# Tuning a nanobody against a DUF6894 protein

The target was a small DUF6894 domain-containing protein from the Rhizobium/Agrobacterium group.

Target sequence: MPKFYFQLLDRDGVGATETGYEFETIEAAKAEARRVLAEMAAEGLPAAPLNMLSVELFDESRRPLAEIRLILEEIAK

The starting binder was a 125-residue nanobody (VHH): EVQLVESGGGLVQPGGSLRLSCAASGVTFRNYVMGWFRQAPGKGREFVATHEYAFSQDRTNYADSVKGRFTISRDNAGNSVYLQMNSLRAEDTAVYYCLFERLYPFGSSSEYEYWGQGTQVTVSS

Modelled complex:
Amino acid sequence: MPKFYFQLLDRDGVGATETGYEFETIEAAKAEARRVLAEMAAEGLPAAPLNMLSVELFDESRRPLAEIRLILEEIAK
Amino acid sequence: EVQLVESGGGLVQPGGSLRLSCAASGVTFRNYVMGWFRQAPGKGREFVATHEYAFSQDRTNYADSVKGRFTISRDNAGNSVYLQMNSLRAEDTAVYYCLFERLYPFGSSSEYEYWGQGTQVTVSS
């Protein structure tokens, strides 16, 4: 099965996986990245200055494939 | 704060069984390793077993000395792990420590490795 690497950005900083994770397809890896992002948000919403959480996927050669972002905005009315 | 509570240690005869439990509280991490190390008197801390959970994948690893006799498992609903210890030997006598490690440390101020206080396992006739 294809192997993917991940880099996470949360309110405390950036961390990258040293170990690859196998998924049947890139779409399965993306679905899992979305679940992880949701769990990160449940632990703590994004905060200033970036107001963003993200999970970035890389292929086995460590080339970027996709980045899934959650951005929090407060719009005054 | 993160707290680890081990339980299930005790005195048992050779060939007997024990089940150790480790419950993590105050934990907000979703990608982690939990596991067990042990320390006999006058010796360094020795790896026993780990269970990694990350990206919906479970991975286990065992020290050669316990493989086939010990089984690590995790609670489906919580941040708890168990060590089923079968066919116990005198050499298994030690204080068993629970480890919890966040796999993706973020920021310089984040704590990501936590240890319990230990539970005594004694295998003796």

The site on the target comprised strands and loops between F6 and F23, together with a helical face running from E32 to E43.

All structures and binding effects described here came from computation rather than experiment. In each round, a script mutated the parent, meaning the best design so far, within its binding loops, CDR1, CDR2 and CDR3. Numbering is sequential along each chain and follows no antibody scheme.

## Round 1: N31->D and Q57->W

In the variant with N31->D in CDR1 and Q57->W in CDR2, the binder's predicted hold on the target was weaker. Two neutral amides became an acid and a bulky aromatic. Neither this variant nor the starting design could be placed reliably on the target, so no contact explains the decline.

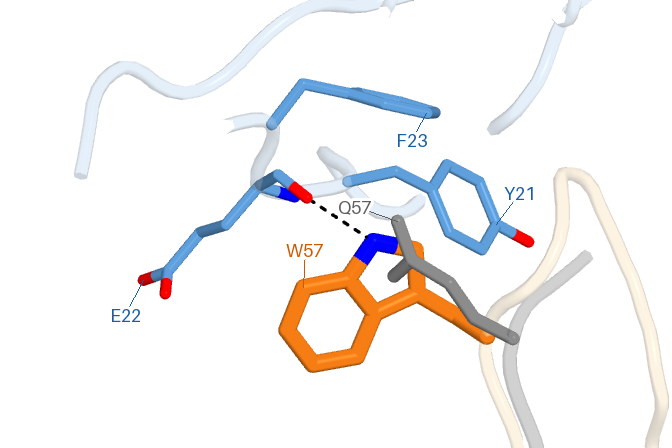
Q57->W is shown with the old side chain gray, the new one orange, and target residues Y21, E22 and F23 blue. Throughout, dashed lines are the polar contacts of just the one model drawn; the discussion ignores those that don't recur across predictions.

## Round 2: F29->L and L103->F

F29->L in CDR1 and L103->F in CDR3 were evaluated together, and the computed call was unfavorable. Both positions stayed hydrophobic, one losing a ring and the other gaining one. The binder's placement remained uncertain, and the pair was dropped.

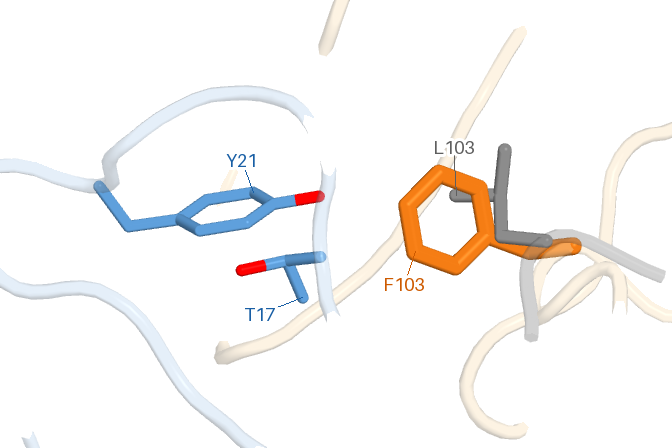
L103->F is shown with target T17 and Y21.

## Round 3: S56->G and S110->L

Per the prediction, S56->G with S110->L appeared to compromise binding. Each removed a hydroxyl, leaving a flexible glycine in CDR2 and a greasy leucine in CDR3. No dependable complex emerged to show why this hurt.

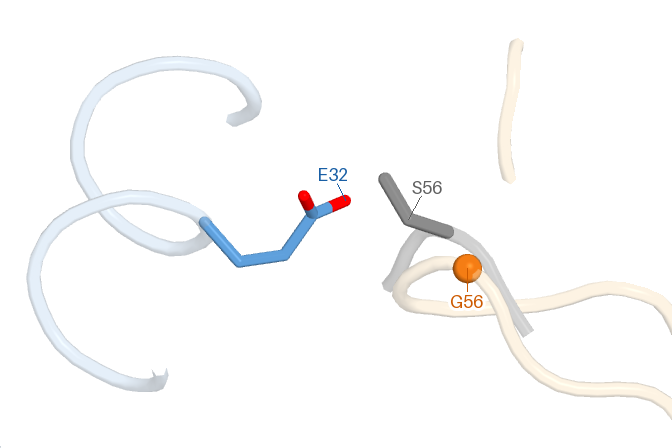
S56->G is shown with target E32.

## Round 4: R30->M, E52->R and F106->M

In the presence of R30->M, E52->R and F106->M, modelled binding appeared diminished. CDR1 lost a positive charge, CDR2 had a charge reversed, and CDR3 traded a ring for a flexible chain. The binding geometry stayed unresolved, and the three effects could not be separated.

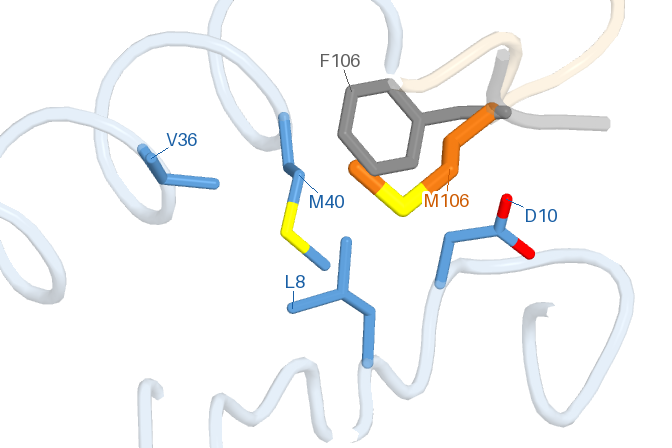
F106->M is shown with target L8, D10, V36 and M40, the old binder overlaid on the new pose.

## Round 5: R30->H, A54->T and F106->N

Modelling suggested that, upon R30->H, A54->T and F106->N, the binder lost affinity. CDR1 received a shorter, mostly neutral side chain, while CDR2 and CDR3 became more polar. Again there were no trustworthy contacts to interpret.

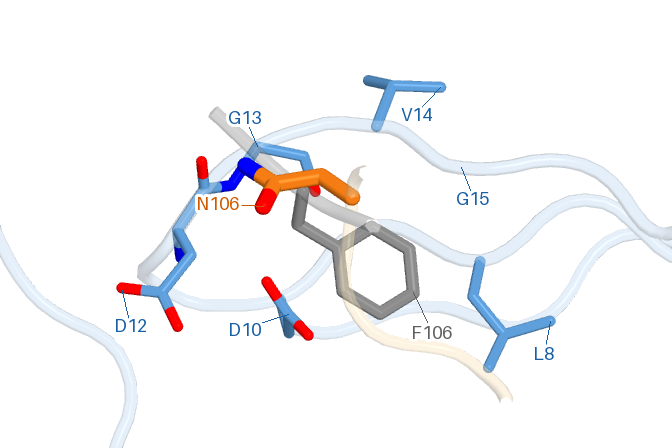
F106->N is shown with target L8, D10 and D12 through G15.

## Round 6: F55->Y, Q57->N and S110->Y

With F55->Y, Q57->N and S110->Y, the binder was predicted to grip the target worse. CDR2 gained a hydroxyl and had an amide side chain shortened, while CDR3 gained a ring. The variant found no convincing seat on the target.

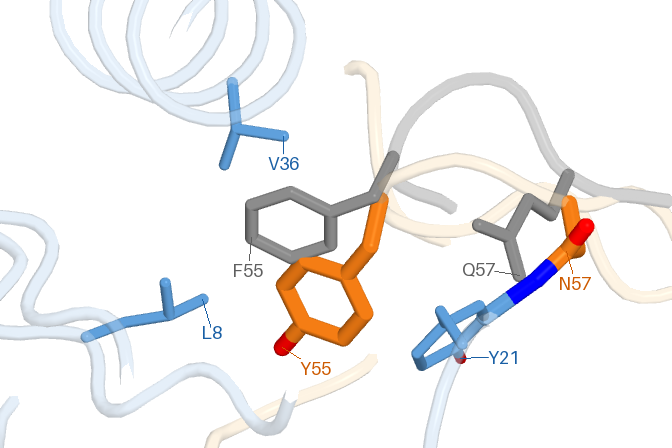
F55->Y and Q57->N are shown with target L8, Y21 and V36, the old binder overlaid on the new pose.

## Round 7: S56->G and R102->E

In the S56->G and R102->E variant, the computed hold was weaker. The CDR2 glycine came this time with a charge reversal in CDR3. An uncertain pose left the cause open, and the starting design remained the parent.

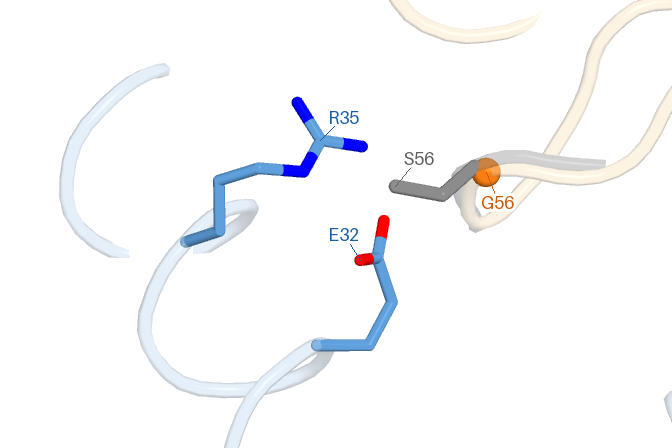
S56->G is shown with target E32 and R35.

## Round 8: F29->S, N31->R and F106->M

F29->S, N31->R and F106->M were evaluated together, and the predicted effect on binding was strongly favorable. The binder now took up a well-defined position. In CDR1, its R31 formed salt bridges with E39 and E43 on the target helix and lay against target L8 and V36. Arginine suits such a spot, offering a hydrocarbon stem to nonpolar neighbors and a positive tip to acids.

Binder S29 only grazed target E43, and M106 in CDR3 only brushed target V14. The contacts suggest R31 mattered most, although this round did not isolate it. All three mutations were carried forward.

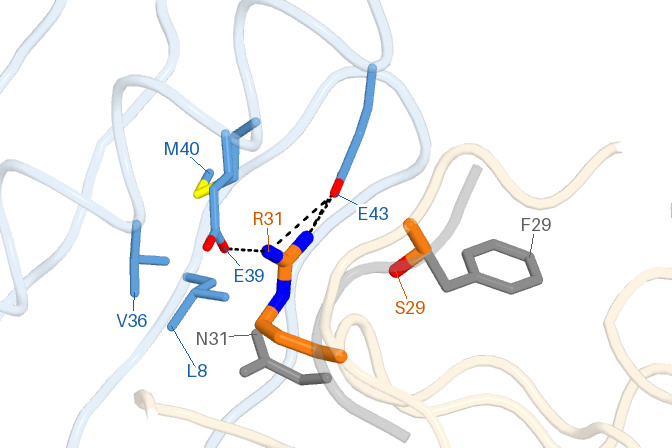
N31->R and F29->S are shown with target L8, V36, E39, M40 and E43.

## Round 9: A54->E and R59->V

Per the calculation, A54->E with R59->V appeared to compromise binding severely. In the parent, both CDR2 residues rested against target Y21, and R59 also hydrogen-bonded to target T19 and the G20 backbone. Valine's side chain cannot make those bonds, and glutamate may be unwelcome near an acidic target. Either could explain why the variant lost its defined pose. It was discarded.

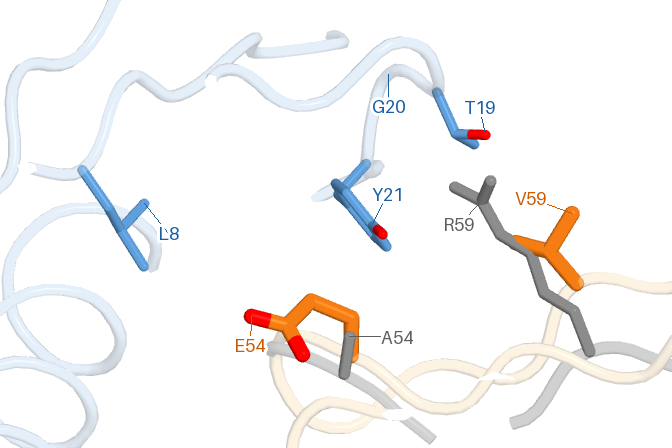
R59->V and A54->E are shown with target L8, T19, G20 and Y21.

## Round 10: R31->Y and Y112->K

In the presence of R31->Y and Y112->K, predicted binding appeared greatly diminished, and the binder could no longer be placed reliably. Tyrosine has no charge to replace the salt bridges from binder R31 to target E39 and E43. Y112 in CDR3 had only skimmed target D12, making the arginine the likelier, though unproven, cause. The parent stayed.

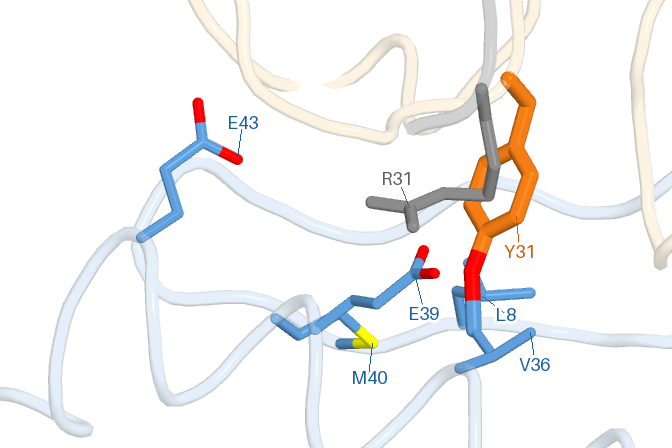
R31->Y is shown with target L8, V36, E39, M40 and E43.

## Round 11: T28->V

Modelling suggested that, upon T28->V, the binder roughly retained its affinity. Swapping a hydroxyl for a methyl turned this CDR1 residue's glancing contact with target E43 into a closer one. A nonpolar group probably gains little against a charged side chain, so an added contact need not be a useful one. The mutation was not kept.

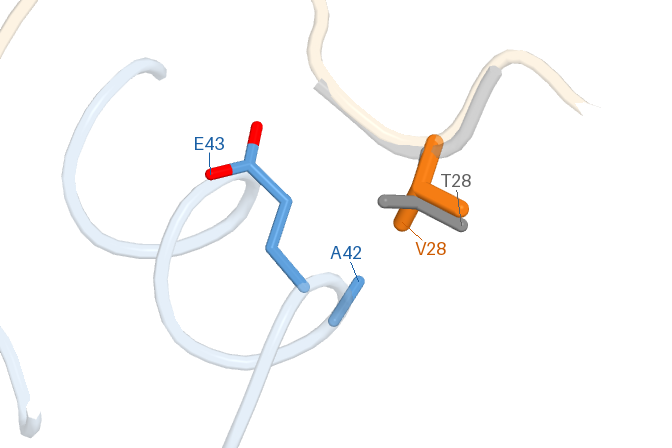
T28->V is shown with target A42 and E43.

## Round 12: F55->A, S56->Y and R59->K

With F55->A, S56->Y and R59->K in CDR2, the binder was predicted to grip far worse. The parent's F55 had nestled among target F6, L8, T17, Y21, E32 and V36, a largely hydrophobic patch, while its S56 hydrogen-bonded to target E32 through both backbone and side chain.

Alanine would leave that patch unfilled, tyrosine might crowd the serine's place, and lysine lacks arginine's broad hydrogen-bonding head for target T19 and G20. Any of these could account for the loss of a clear pose. None was kept.

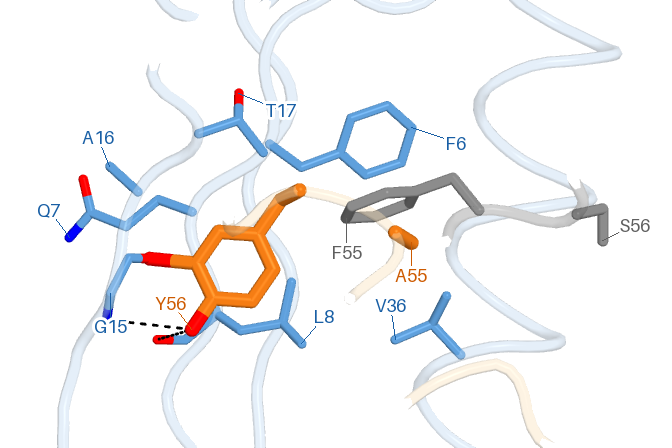
F55->A and S56->Y are shown with target residues including F6, L8, T17 and V36.

## Round 13: R30->K

In the R30->K variant, the predicted hold was essentially unchanged. Like arginine, this CDR1 lysine leaned on target E39 and used its backbone to hydrogen-bond to target E43, although binder R31 lost contact with target V36. Preserving the charge and a long side chain was apparently enough here. The parent kept R30.

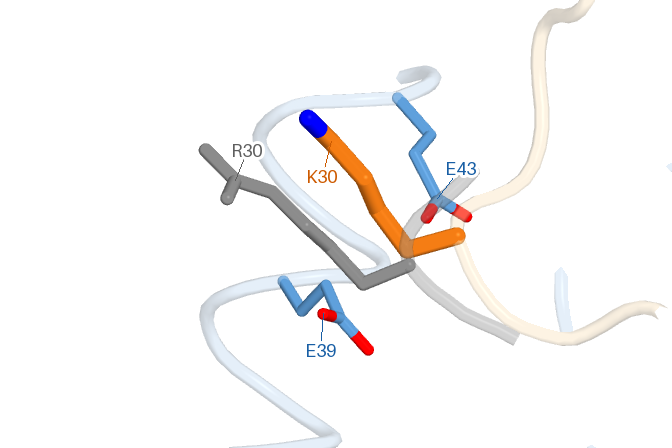
R30->K is shown with target E39 and E43.

## Round 14: F55->W and R59->M

F55->W and R59->M were evaluated together, and the computed call was unfavorable. Tryptophan kept the phenylalanine's contacts and also reached the target's A33 and V55. Methionine lay against target T19 and Y21 but gave up arginine's hydrogen bonds.

Elsewhere, binder R30 lost its backbone bond to target E43, and binder R102 its salt bridge to target D12. The polar losses plausibly outweighed the extra packing, though which mutation was responsible is unclear. Both were dropped.

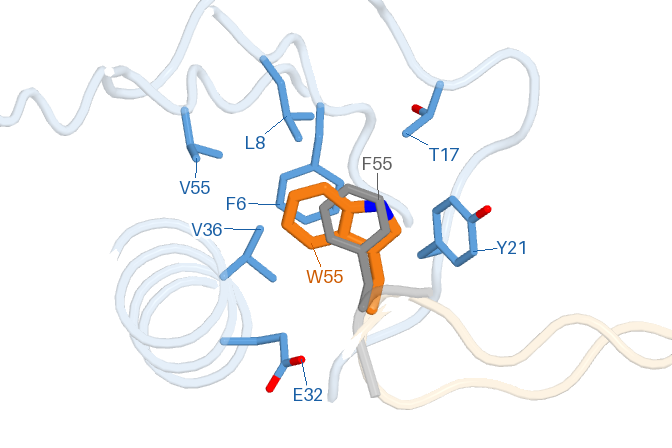
F55->W is shown with target F6, L8, T17, Y21, E32, V36 and V55.

## Round 15: R31->V

Per the prediction, R31->V appeared to compromise binding severely. Short, uncharged valine cannot bridge to target E39 and E43 as arginine did while touching target L8 and V36, and no reliable pose survived. Made alone, this mutation showed how heavily the modelled complex depended on binder R31, which stayed.

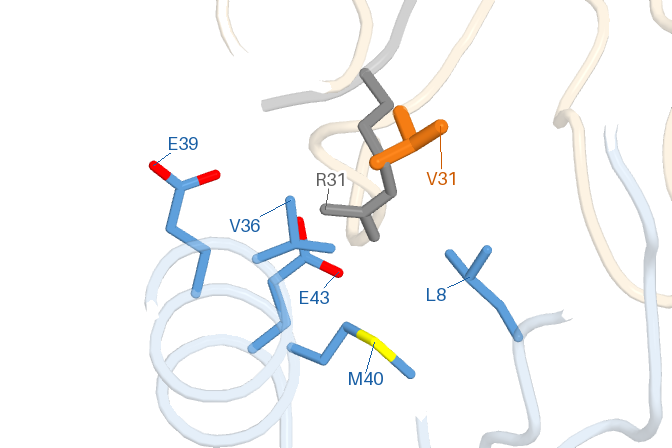
R31->V is shown with target L8, V36, E39, M40 and E43.

## Round 16: Y104->P

In the presence of Y104->P, modelled binding appeared enhanced. The CDR3 tyrosine had contacted target A16 and T17 and hydrogen-bonded to target Y21. Proline gave up that bond and settled against target G15 and A16. Nearby, binder M106 now pressed on target V14, and binder G107 gained a backbone-to-backbone hydrogen bond with the same residue.

Proline restricts the backbone, so it may have favored a loop shape that fits along this strand. The variant became the parent.

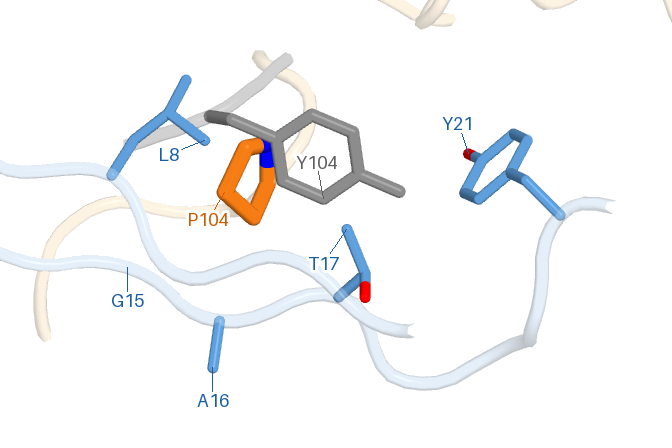
Y104->P is shown with target L8, G15, A16, T17 and Y21.

## Round 17: T28->R, R31->I and G107->M

Modelling suggested that, upon T28->R, R31->I and G107->M, the binder lost much of its affinity. Isoleucine still touched target V36 but lost target L8 and the salt bridges, and binder F55 also parted from L8. Binder R28 met target A42 and E43 without forming a bridge, while M107 kept its backbone bond to target V14 and added packing there.

Given the result for R31->V, losing that arginine was the likeliest cause. The parent stayed.

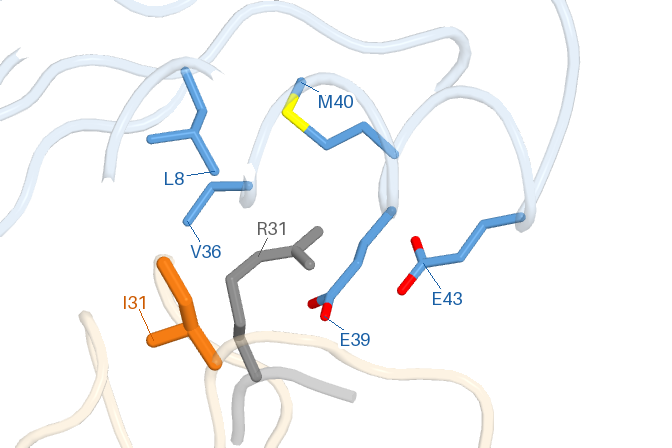
R31->I is shown with target L8, V36, E39, M40 and E43.

## Round 18: Y32->N and Y53->R

With Y32->N in CDR1 and Y53->R in CDR2, the binder was predicted to grip better. Binder position 32 had no lasting target contact before or after, and R53 had none where tyrosine had grazed target R35. Elsewhere, binder P104 gained contact with target T17, while binder A54 left target Y21.

These small shifts do not explain the gain. Altered loop shape or extra positive charge facing an acidic target might have contributed. Both mutations were carried forward.

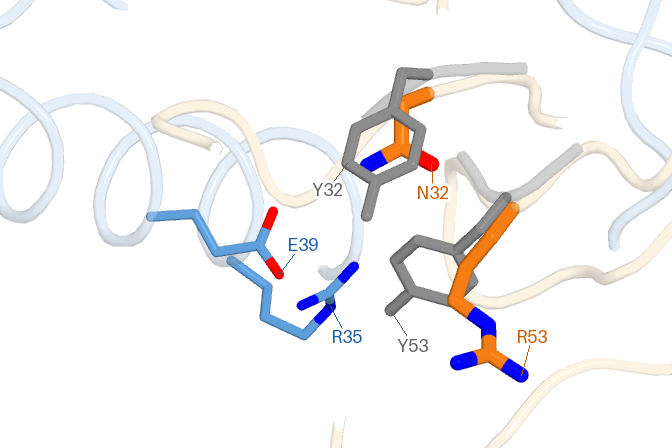
Y53->R and Y32->N are shown with target R35 and E39.

## Round 19: F55->M and S56->N

In the F55->M and S56->N variant, the predicted hold was far weaker. Methionine stayed in the hydrophobic patch, exchanging target T17 for E32. Asparagine kept the backbone bond to target E32 but lost serine's side-chain bonds to target E32 and R35. Binder R59 also lost its bond to target T19, and binder R31 and M106 slipped off target V36 and L8, respectively.

Binder R30 gained a salt bridge to target E39, and R31 bridged to target D10 and touched M40, but these did not compensate. The flat ring and small hydroxyl probably fitted better as a pair, and the parent kept them.

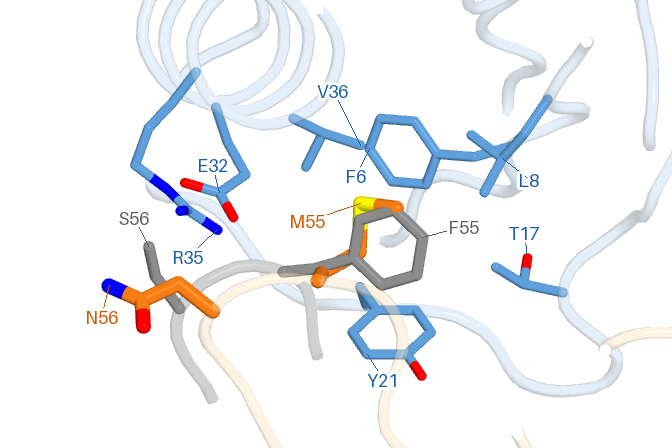
F55->M and S56->N are shown with target F6, L8, T17, Y21, E32, R35 and V36.

## The resulting design

The best design came from round 18 and carried F29->S, N31->R, Y32->N, Y53->R, Y104->P and F106->M. It was predicted to bind far better than the start, through a confidently modelled interface.

Its sequence: EVQLVESGGGLVQPGGSLRLSCAASGVTSRRNVMGWFRQAPGKGREFVATHERAFSQDRTNYADSVKGRFTISRDNAGNSVYLQMNSLRAEDTAVYYCLFERLPPMGSSSEYEYWGQGTQVTVSS

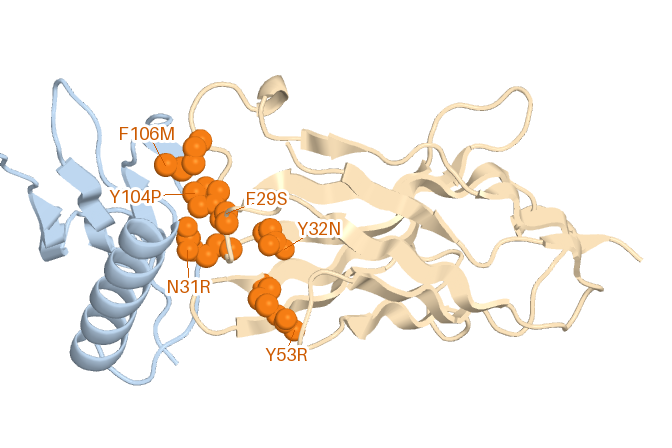
The whole complex is shown with the target pale blue, the binder pale orange, and side chains that differ from the start as orange spheres.

## What this target wants from a binder

In CDR1, the predictions favor arginine at position 31, pairing with target E39 and E43 while resting on target V36. Position 30 accepted either arginine or lysine.

In CDR2, they favor phenylalanine at 55 for the patch around target F6, L8, Y21 and V36, a small hydrogen-bonding serine at 56 for target E32 and R35, and arginine at 59 for the target's T19 to Y21 loop. These positions were only mutated in combinations, so each preference is less certain.

In CDR3, they favor proline at 104, with M106 and the G107 backbone lying along the target strand at V14. Binder R102 bridged to target D10 and D12, and Y112 hydrogen-bonded to D12, suggesting that this acidic loop suits positive and polar partners.

The predictions argue against uncharged or acidic residues at binder position 31, and against trading CDR2's hydrogen bonds for hydrophobic bulk. Every variant that introduced an acid also fared worse, though always alongside other mutations.